A phenylalanine on a loop of the target, a DUF4313 domain-containing protein from Alteromonadales, was the landmark of this binding site. Two helices of a 93-residue minibinder gathered around its ring.

Target: MNVLFNGEKVALKISRGYRHMPKQPFIEAFCLDGEPYASVTVCIPNVSLGEDETVLDTNNIPDSLHSLVESGCVEYSGRTVRSGFCEYPVVRVLAPIK

Starting binder: NALIERIVDEAVEKLERNFNLEGRLERARTSNTARRPLRRFEKAASRLVEAAFSFFGLEIGESLVAEILRRIFERFPEYRELEELARREAAAQ

Computed backbone of the complex, before any changes:
Amino acid sequence: MNVLFNGEKVALKISRGYRHMPKQPFIEAFCLDGEPYASVTVCIPNVSLGEDETVLDTNNIPDSLHSLVESGCVEYSGRTVRSGFCEYPVVRVLAPIK
Amino acid sequence: NALIERIVDEAVEKLERNFNLEGRLERARTSNTARRPLRRFEKAASRLVEAAFSFFGLEIGESLVAEILRRIFERFPEYRELEELARREAAAQ
């Protein structure tokens, strides 16, 4: 699945999950030549997440919420979570998770 | 300067989590196509400092922002090496 991050086309890999949160979806982005672009999601300790929910690192990729919602990859949950001095949106993954 | 150290430490922790500069550096040493995490890394660092200033209710001063960013980048020797490789690549063109 390809989306635009910062005007650059990237390919997404969606998997389950983090070592300490094995049910939380983990989204990685790759440049089209296969080079790693970024980790799209972030794992925040002690965050309560619903089924198929994950947290977008909008500090690293500011337009990720917009781009992923517009592509149908995720839906915005309507809430954010705080990690230190940053606030991040919680989303539900709609695309297939491996 | 405890507040400044707190900002630097948290920014470093978040940047370490979000970027694999060591792996990027390894690939950059073997490739002449430096696809540049540097711009995104620098922007991410700047956004972390802005978020900290907003969170703590601090006024943005250019010299203080620059000092904090300098301290953040000092914690990433791989960033300096990646910057140097990019500079040499630009000079070779």
């Amino acid at each position: 699945m390809n989306v635009l991050f910062n005007g650059e086309k990237v390919a997404l890999k969606i998997s389950r999950g983090y070592r300490h949160m094995p049910k939380q979806p983990f989204i990685e982005a790759f440049c089209l030549d296969g080079e790693p672009y970024a980790s799209v999601t972030v794992c925040i300790p002690n965050v309560s997440l619903g089924e198929d929910e994950t947290v977008l690192d909008t500090n690293n990729i500011p337009d990720s919420l917009h781009s992923l919602v517009e592509s149908g990859c995720v839906e915005y949950s309507g809430r954010t979570v705080r990690s230190g001095f940053c606030e991040y949106p919680v989303v539900r993954v709609l695309a297939p998770i491996k | 300067n405890a507040l400044i150290e707190r900002i630097v430490d948290e920014a470093v922790e978040k940047l370490e989590r979000n970027f694999n500069l060591e792996g990027r550096l390894e690939r950059a040493r073997t490739s002449n196509t430096a696809r540049r995490p540097l711009r995104r890394f620098e922007k991410a660092a700047s956004r972390l400092v802005e978020a900290a200033f907003s969170f703590f209710g601090l006024e943005i001063g250019e010299s203080l922002v620059a000092e904090i960013l300098r301290r953040i980048f000092e914690r990433f020797p791989e960033y300096r090496e990646l910057e140097e490789l990019a500079r040499r690549e630009a000079a070779a063109q």

All the structures and outcomes here were computed, with each change judged from a predicted interface and nothing measured. That phenylalanine, Phe85, touched the binder's Glu10 on helix 1 and Ala51, Ala52 and Phe55 on helix 3. Elsewhere, the binder met the target around Asn59 and Asn60, and around Pro36 and Tyr37. Each variant was built on the best design so far, called the parent.

The first variant carried E13Y, on helix 1, where the binder's glutamate had no steady contact with the target. The predicted result was an improvement, and this became the parent. Tyr13 only grazed the target's Pro45, while binder Arg47 picked up packing against target Asn60 and a few other contacts slipped. An aromatic ring can suit a proline neighbor, but so light a touch hardly explains the gain.

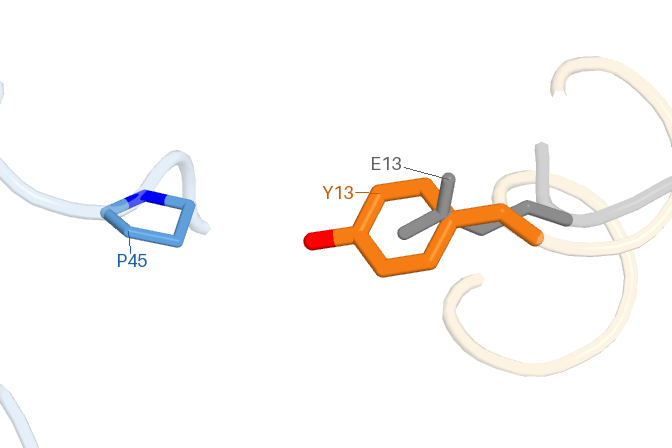
E13Y beside the target's Pro45, with the old side chain in gray, the new one in orange and target residues in blue. Dashes in these pictures mark polar contacts in a single prediction; the text follows the consensus of the predictions, so the two can differ.

Next came R17N with R47V. On helix 1, Arg17 had hydrogen-bonded to the backbone of target Cys43 and rested on Pro45. On helix 3, Arg47 had lain against the target's Asn59, Asn60 and Pro62, bonding to the Asn60 backbone. The call on predicted binding was a large loss. No reliable pose emerged. The shorter side chains probably could not match arginine's reach, though either swap could have been responsible.

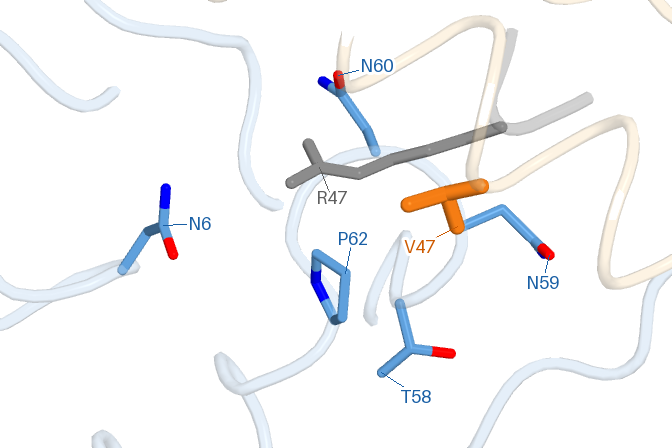
R47V with the target's Asn59, Asn60 and Pro62.

R17L and F55I replaced the same Arg17 and the helix 3 phenylalanine that packed against target Arg82 and Phe85. Per the model, binding moved downward. Leu17 merely brushed the target's Cys43 and Pro45, and Ile55 kept Phe85 but lost Arg82. Leucine has no side-chain hydrogen bond donor, and isoleucine has no flat face to lay against an arginine, so both were plausible costs.

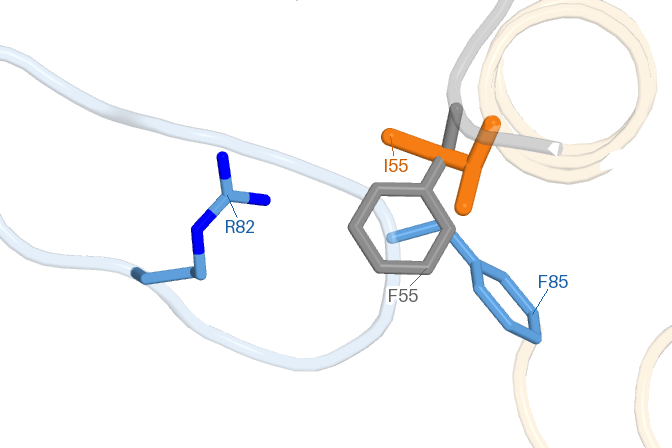
F55I with the target's Arg82 and Phe85.

Another variant combined R27W, on helix 2, with A51K, on helix 3. Arg27 had packed against the target's Pro36, and Ala51 against Phe85. In sum, the predicted change was neutral, and the parent stayed. Trp27 spread across target Gly34, Glu35 and Pro36, while Lys51 reached Asn59, Phe85 and Cys86. Touching more of the target brought no net benefit, although one swap might have masked the other.

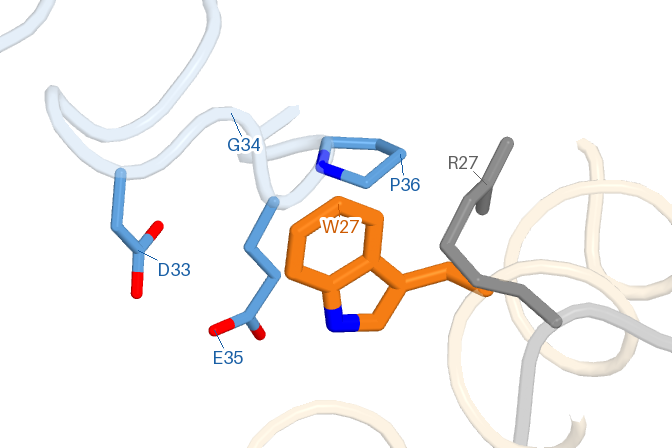
R27W with the target's Asp33, Gly34, Glu35 and Pro36.

R47Q and F55R changed the binder arginine lying along the target's Asn59 loop and the ring resting on Arg82 and Phe85. The binding prediction came back as a heavy loss. The model could not place the binder with confidence. Glutamine is shorter than arginine and uncharged, and a positive charge at binder position 55 might have repelled target Arg82, but these explanations remained entangled.

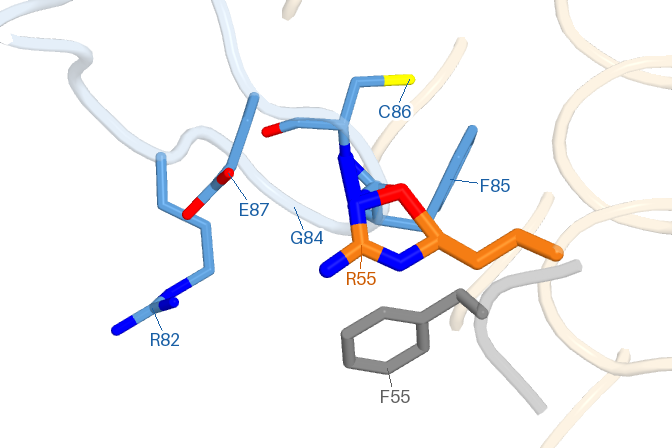
R47Q's companion swap, F55R, with the target's Arg82, Phe85 and neighboring residues.

R27F was paired with P37Q. The binder's Arg27 had rested on target Pro36, while its Pro37, on helix 3, scarcely reached Glu35. Modelled binding moved upward, and both swaps entered the parent. Phe27 covered the target's Gly34, Glu35 and Pro36, and Gln37 hydrogen-bonded to Glu35 and the Pro36 backbone. Binder Arg40 also gained a salt bridge to Glu35. A flat ring and a hydrogen bond donor seemed well matched to this acidic loop. Tryptophan had covered the same residues without a net gain, however, so the ring could not be given the credit.

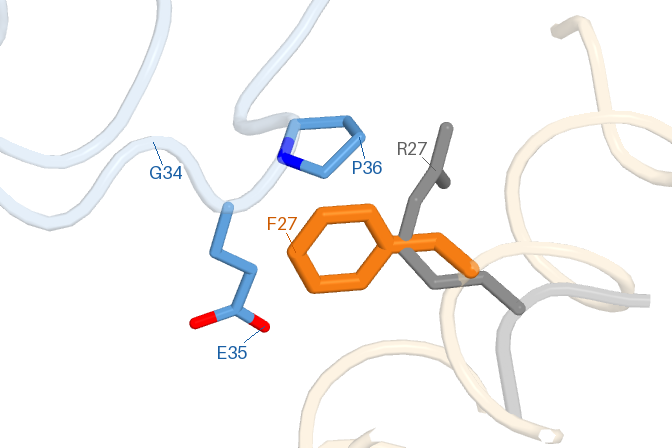
R27F with the target's Gly34, Glu35 and Pro36.

Then came R6E and A52P. Arg6, on helix 1, had no lasting target contact, and Ala52 sat against the target's Phe85. The forecast for this pair was a setback. Both new residues touched Phe85, but the binder's Leu48 and Phe55 lost their hold on it. Proline lacks the backbone hydrogen that a helix relies on, so it may have distorted helix 3, though a cost from Glu6 could not be excluded.

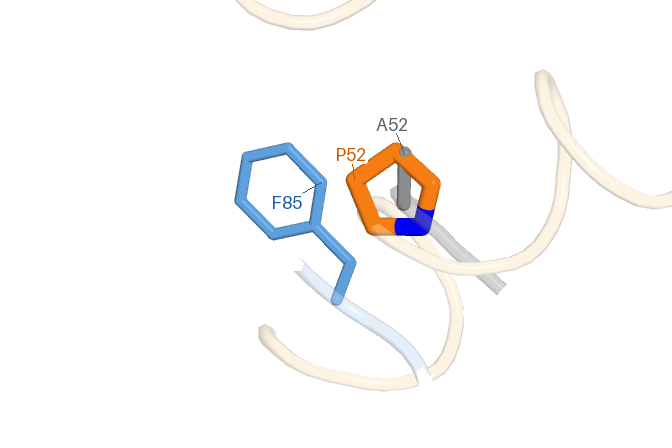
A52P beside the target's Phe85.

A2E altered an alanine near the start of helix 1 that made no steady contact with the target. The computed call on binding was no change, and the swap was not kept. Glu2 found no partner either, which probably explained the indifference.

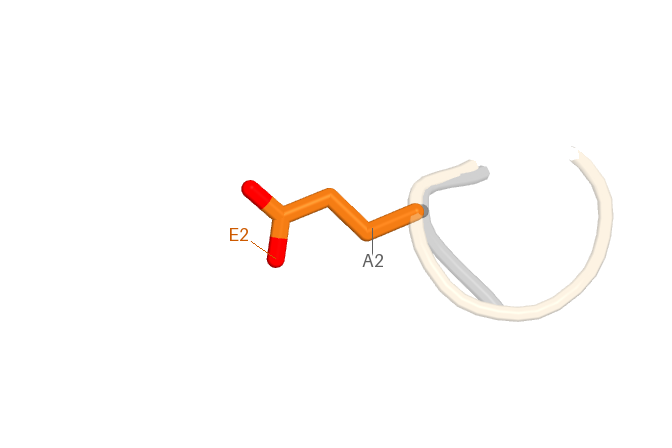
A2E, with no target residue close enough to be drawn.

R17A and A44P removed the binder arginine that met target Cys43 and Pro45, along with a helix 3 alanine that lightly touched Asn60. According to the model, binding dropped steeply. There was no trustworthy pose to inspect. Every variant replacing Arg17 had fared worse, but each carried a second swap, here a proline that could have disrupted helix 3 by itself.

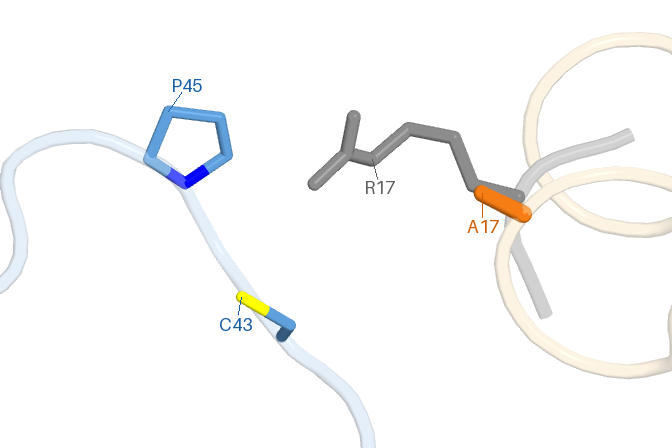
R17A with the target's Cys43 and Pro45.

N18A was tried with R24Q. Asn18, on helix 1, had packed against target Val42 and used its backbone to hydrogen-bond to Ser39. Arg24, on helix 2, had bonded to the backbone of target Tyr37. The predicted outcome was an improvement, and both swaps were carried forward. Ala18 made a backbone-to-backbone bond with Ser39, while Gln24 bonded to the backbones of Pro36 and Tyr37 and packed against Pro36.

Nearby, binder Phe19 settled against target Ala38 and Asn60, and binder Arg17 left Cys43 and Pro45, its backbone now bonding to Ser39. The smaller side chains may have let the binder nestle against this target strand, though neither was tested alone.

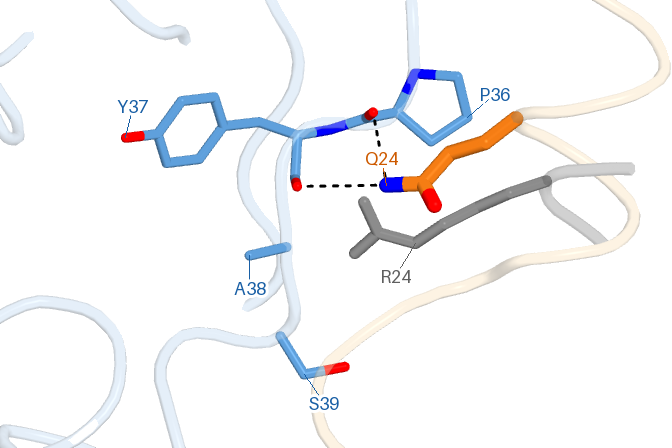
R24Q with the target's Pro36, Tyr37, Ala38 and Ser39.

A11Y enlarged a helix 1 alanine that just reached the target's Phe85. For predicted binding, the verdict was a loss. Tyr11 did pack against that ring, as did binder Phe56, but Glu10 and Leu48 lost contact with it, and Phe55 came away from target Arg82. The bulky tyrosine probably crowded an already occupied space.

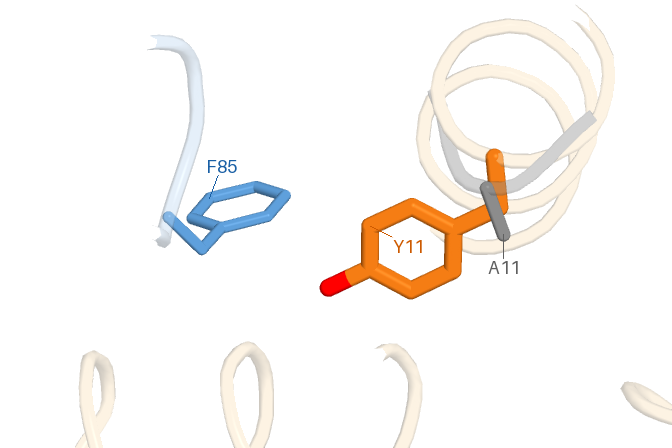
A11Y beside the target's Phe85.

K14E and L48A came together. Lys14, on helix 1, had hydrogen-bonded to the side chain and backbone of target Ser83 and packed against Cys86. Leu48, on helix 3, had touched both Asn59 and Phe85 of the target. The model's estimate of binding went down. Glu14 bonded to Asn59 instead, and Ala48 only skimmed that residue. Glutamate cannot donate hydrogen bonds as lysine does, and alanine offers little packing surface, so either may have hurt.

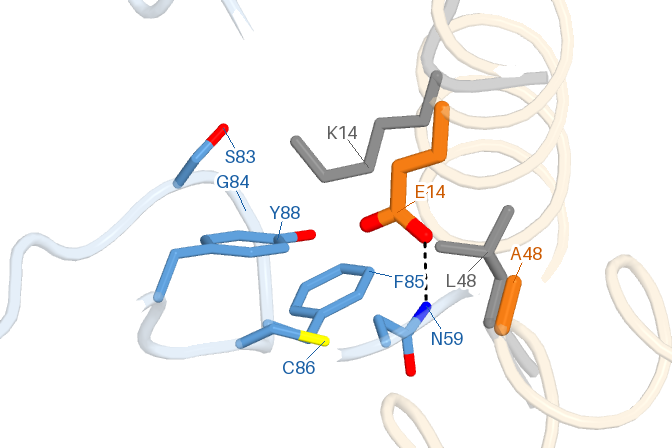
K14E and L48A with the target's Asn59, Ser83, Phe85 and Cys86.

The next pair was F56L and A66E. Phe56, on helix 3, had grazed the target's Phe85, while Ala66, on helix 4, had no steady target contact. The prediction amounted to a neutral change, so the parent stood. Leu56 and binder Ile7 packed against Phe85 as Leu48 and Ala51 let go, and Glu66 found no partner. One set of hydrophobic contacts seemed to have been traded for another.

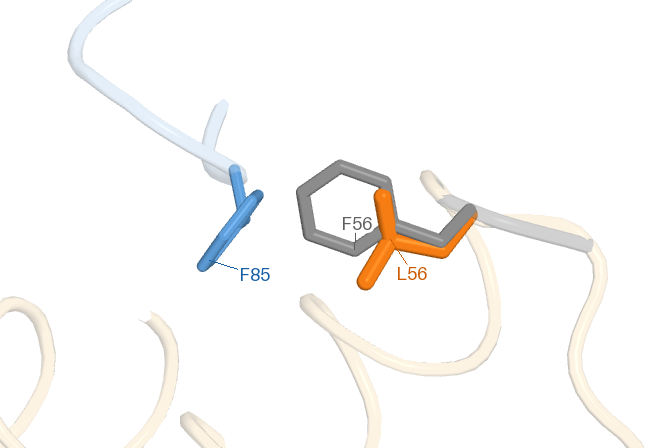
F56L beside the target's Phe85.

Y13F removed the hydroxyl from the binder tyrosine that brushed target Pro45. The call was no change in predicted binding, and tyrosine stayed. Phe13 had no consistent target contact, so neither the hydroxyl nor the touch on Pro45 appeared necessary. The earlier gain may have come from removing glutamate or from an indirect effect of the ring.

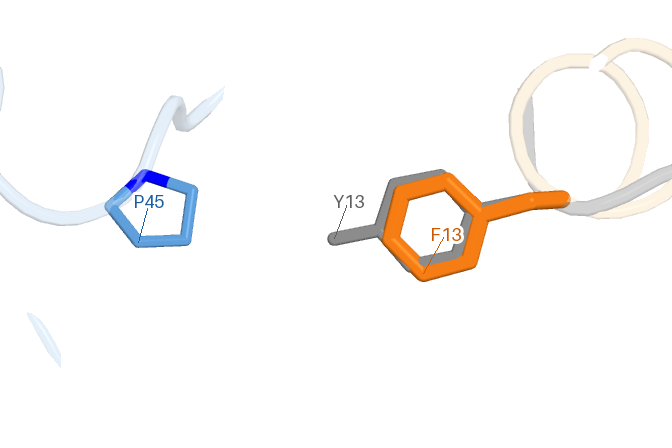
Y13F near the target's Pro45.

R40H replaced a helix 3 arginine that formed salt bridges with the target's Glu8 and Glu35 and packed against Tyr37. In the model, binding fell sharply. His40 kept the Tyr37 packing but neither salt bridge, and binder Phe19 and Gln24 lost contacts along the neighboring stretch of target. Histidine is shorter and mostly uncharged at neutral pH, which likely left it unable to hold the glutamates.

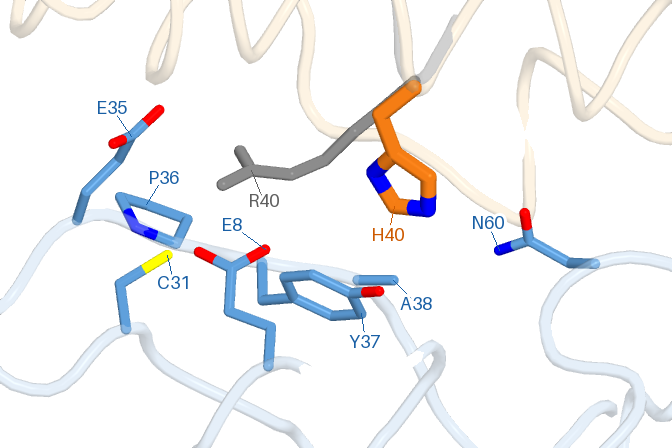
R40H with the target's Glu8, Glu35 and Tyr37.

I7M and E10R both fell on helix 1, where Ile7 had lightly touched the target's Phe85 and Glu10 had packed against it. The expected effect was a major setback. Met7 and Arg10 made much the same contacts, but binder Lys14 abandoned target Ser83 and Cys86 for a salt bridge with Asp57. Glu10, a helical turn away, may have held that lysine in place where arginine would repel it, although the methionine's part was not isolated.

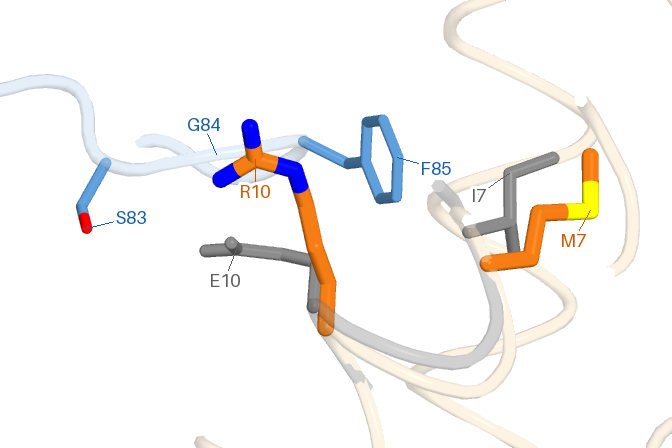
E10R and I7M with the target's Ser83, Gly84 and Phe85.

A11L was combined with F19Y. Ala11 had been at the fringe of target Phe85, and Phe19, in a binder loop, had packed against Ala38 and Asn60. The computed binding call was a loss. Leu11 packed against Phe85 and Tyr19 added a hydrogen bond to Asn60, yet the binder's Arg47 and Leu48 both left target Asn59. Crowding at position 11 would fit the earlier tyrosine result, though Tyr19 could also have contributed.

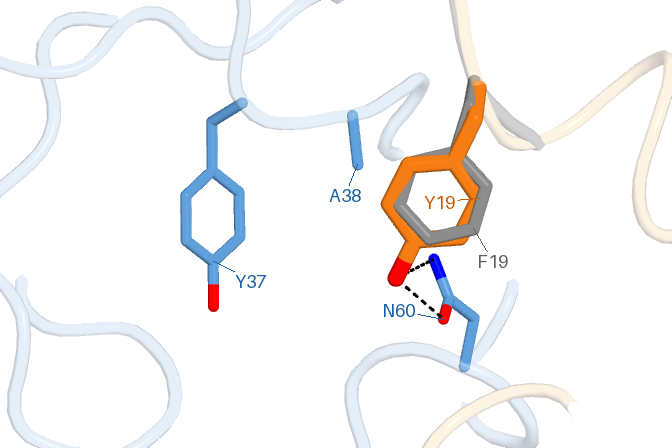
F19Y with the target's Tyr37, Ala38 and Asn60.

R40Y put an aromatic ring in place of the binder arginine that bridged target Glu8 and Glu35 and lay on Tyr37. Predicted binding moved downward. Like histidine, tyrosine preserved the Tyr37 packing and gave up the salt bridges, again suggesting that the positive charge mattered. Its penalty was milder, perhaps because the surrounding contacts survived.

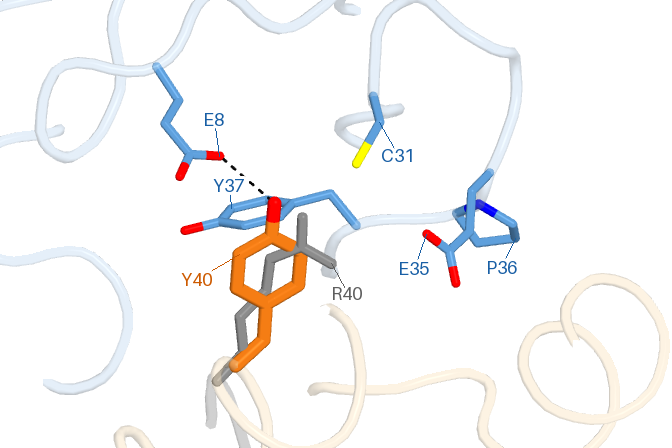
R40Y with the target's Glu8, Glu35 and Tyr37.

The best design overall carried E13Y, N18A, R24Q, R27F and P37Q. It had a confidently modelled interface and was predicted to bind far better than the starting binder.

Final binder: NALIERIVDEAVYKLERAFNLEGQLEFARTSNTARRQLRRFEKAASRLVEAAFSFFGLEIGESLVAEILRRIFERFPEYRELEELARREAAAQ

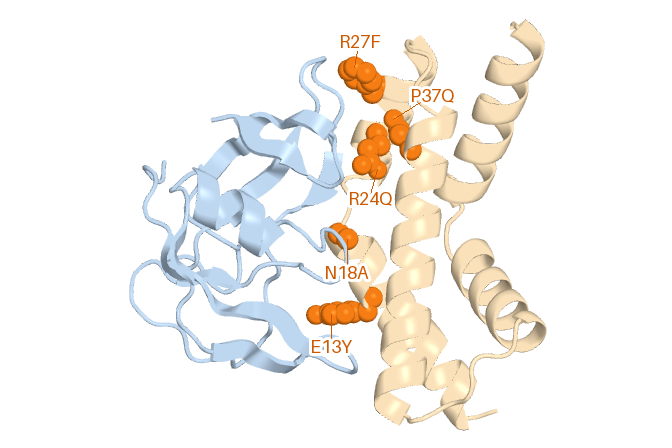
The whole final complex, with the target in pale blue, the binder in pale orange and side chains that differ from the start as orange spheres.

For this target, the predictions most clearly favored a long, positive side chain at binder position 40, reaching the target's Glu8 and Glu35. Around that anchor they favored Phe27 with Gln37 on the acidic loop, and a small Ala18 with Gln24 along target Pro36 to Ser39, each supported only as a pair. At binder position 13, either tyrosine or phenylalanine served.

Around the target's Phe85, the predictions favored snug packing from binder Leu48, Ala51, Ala52 and Phe55, with a small residue at 11 and Glu10 beside a Lys14 that could bond to target Ser83. They also favored keeping binder Arg47 along the Asn59 loop, Phe19 against Ala38 and Asn60, and Arg17, though these were only changed alongside other swaps. The changes they discouraged were losing the charge at 40, adding bulk at 11, reversing the charges at 10 or 14, and putting proline into the middle of helix 3.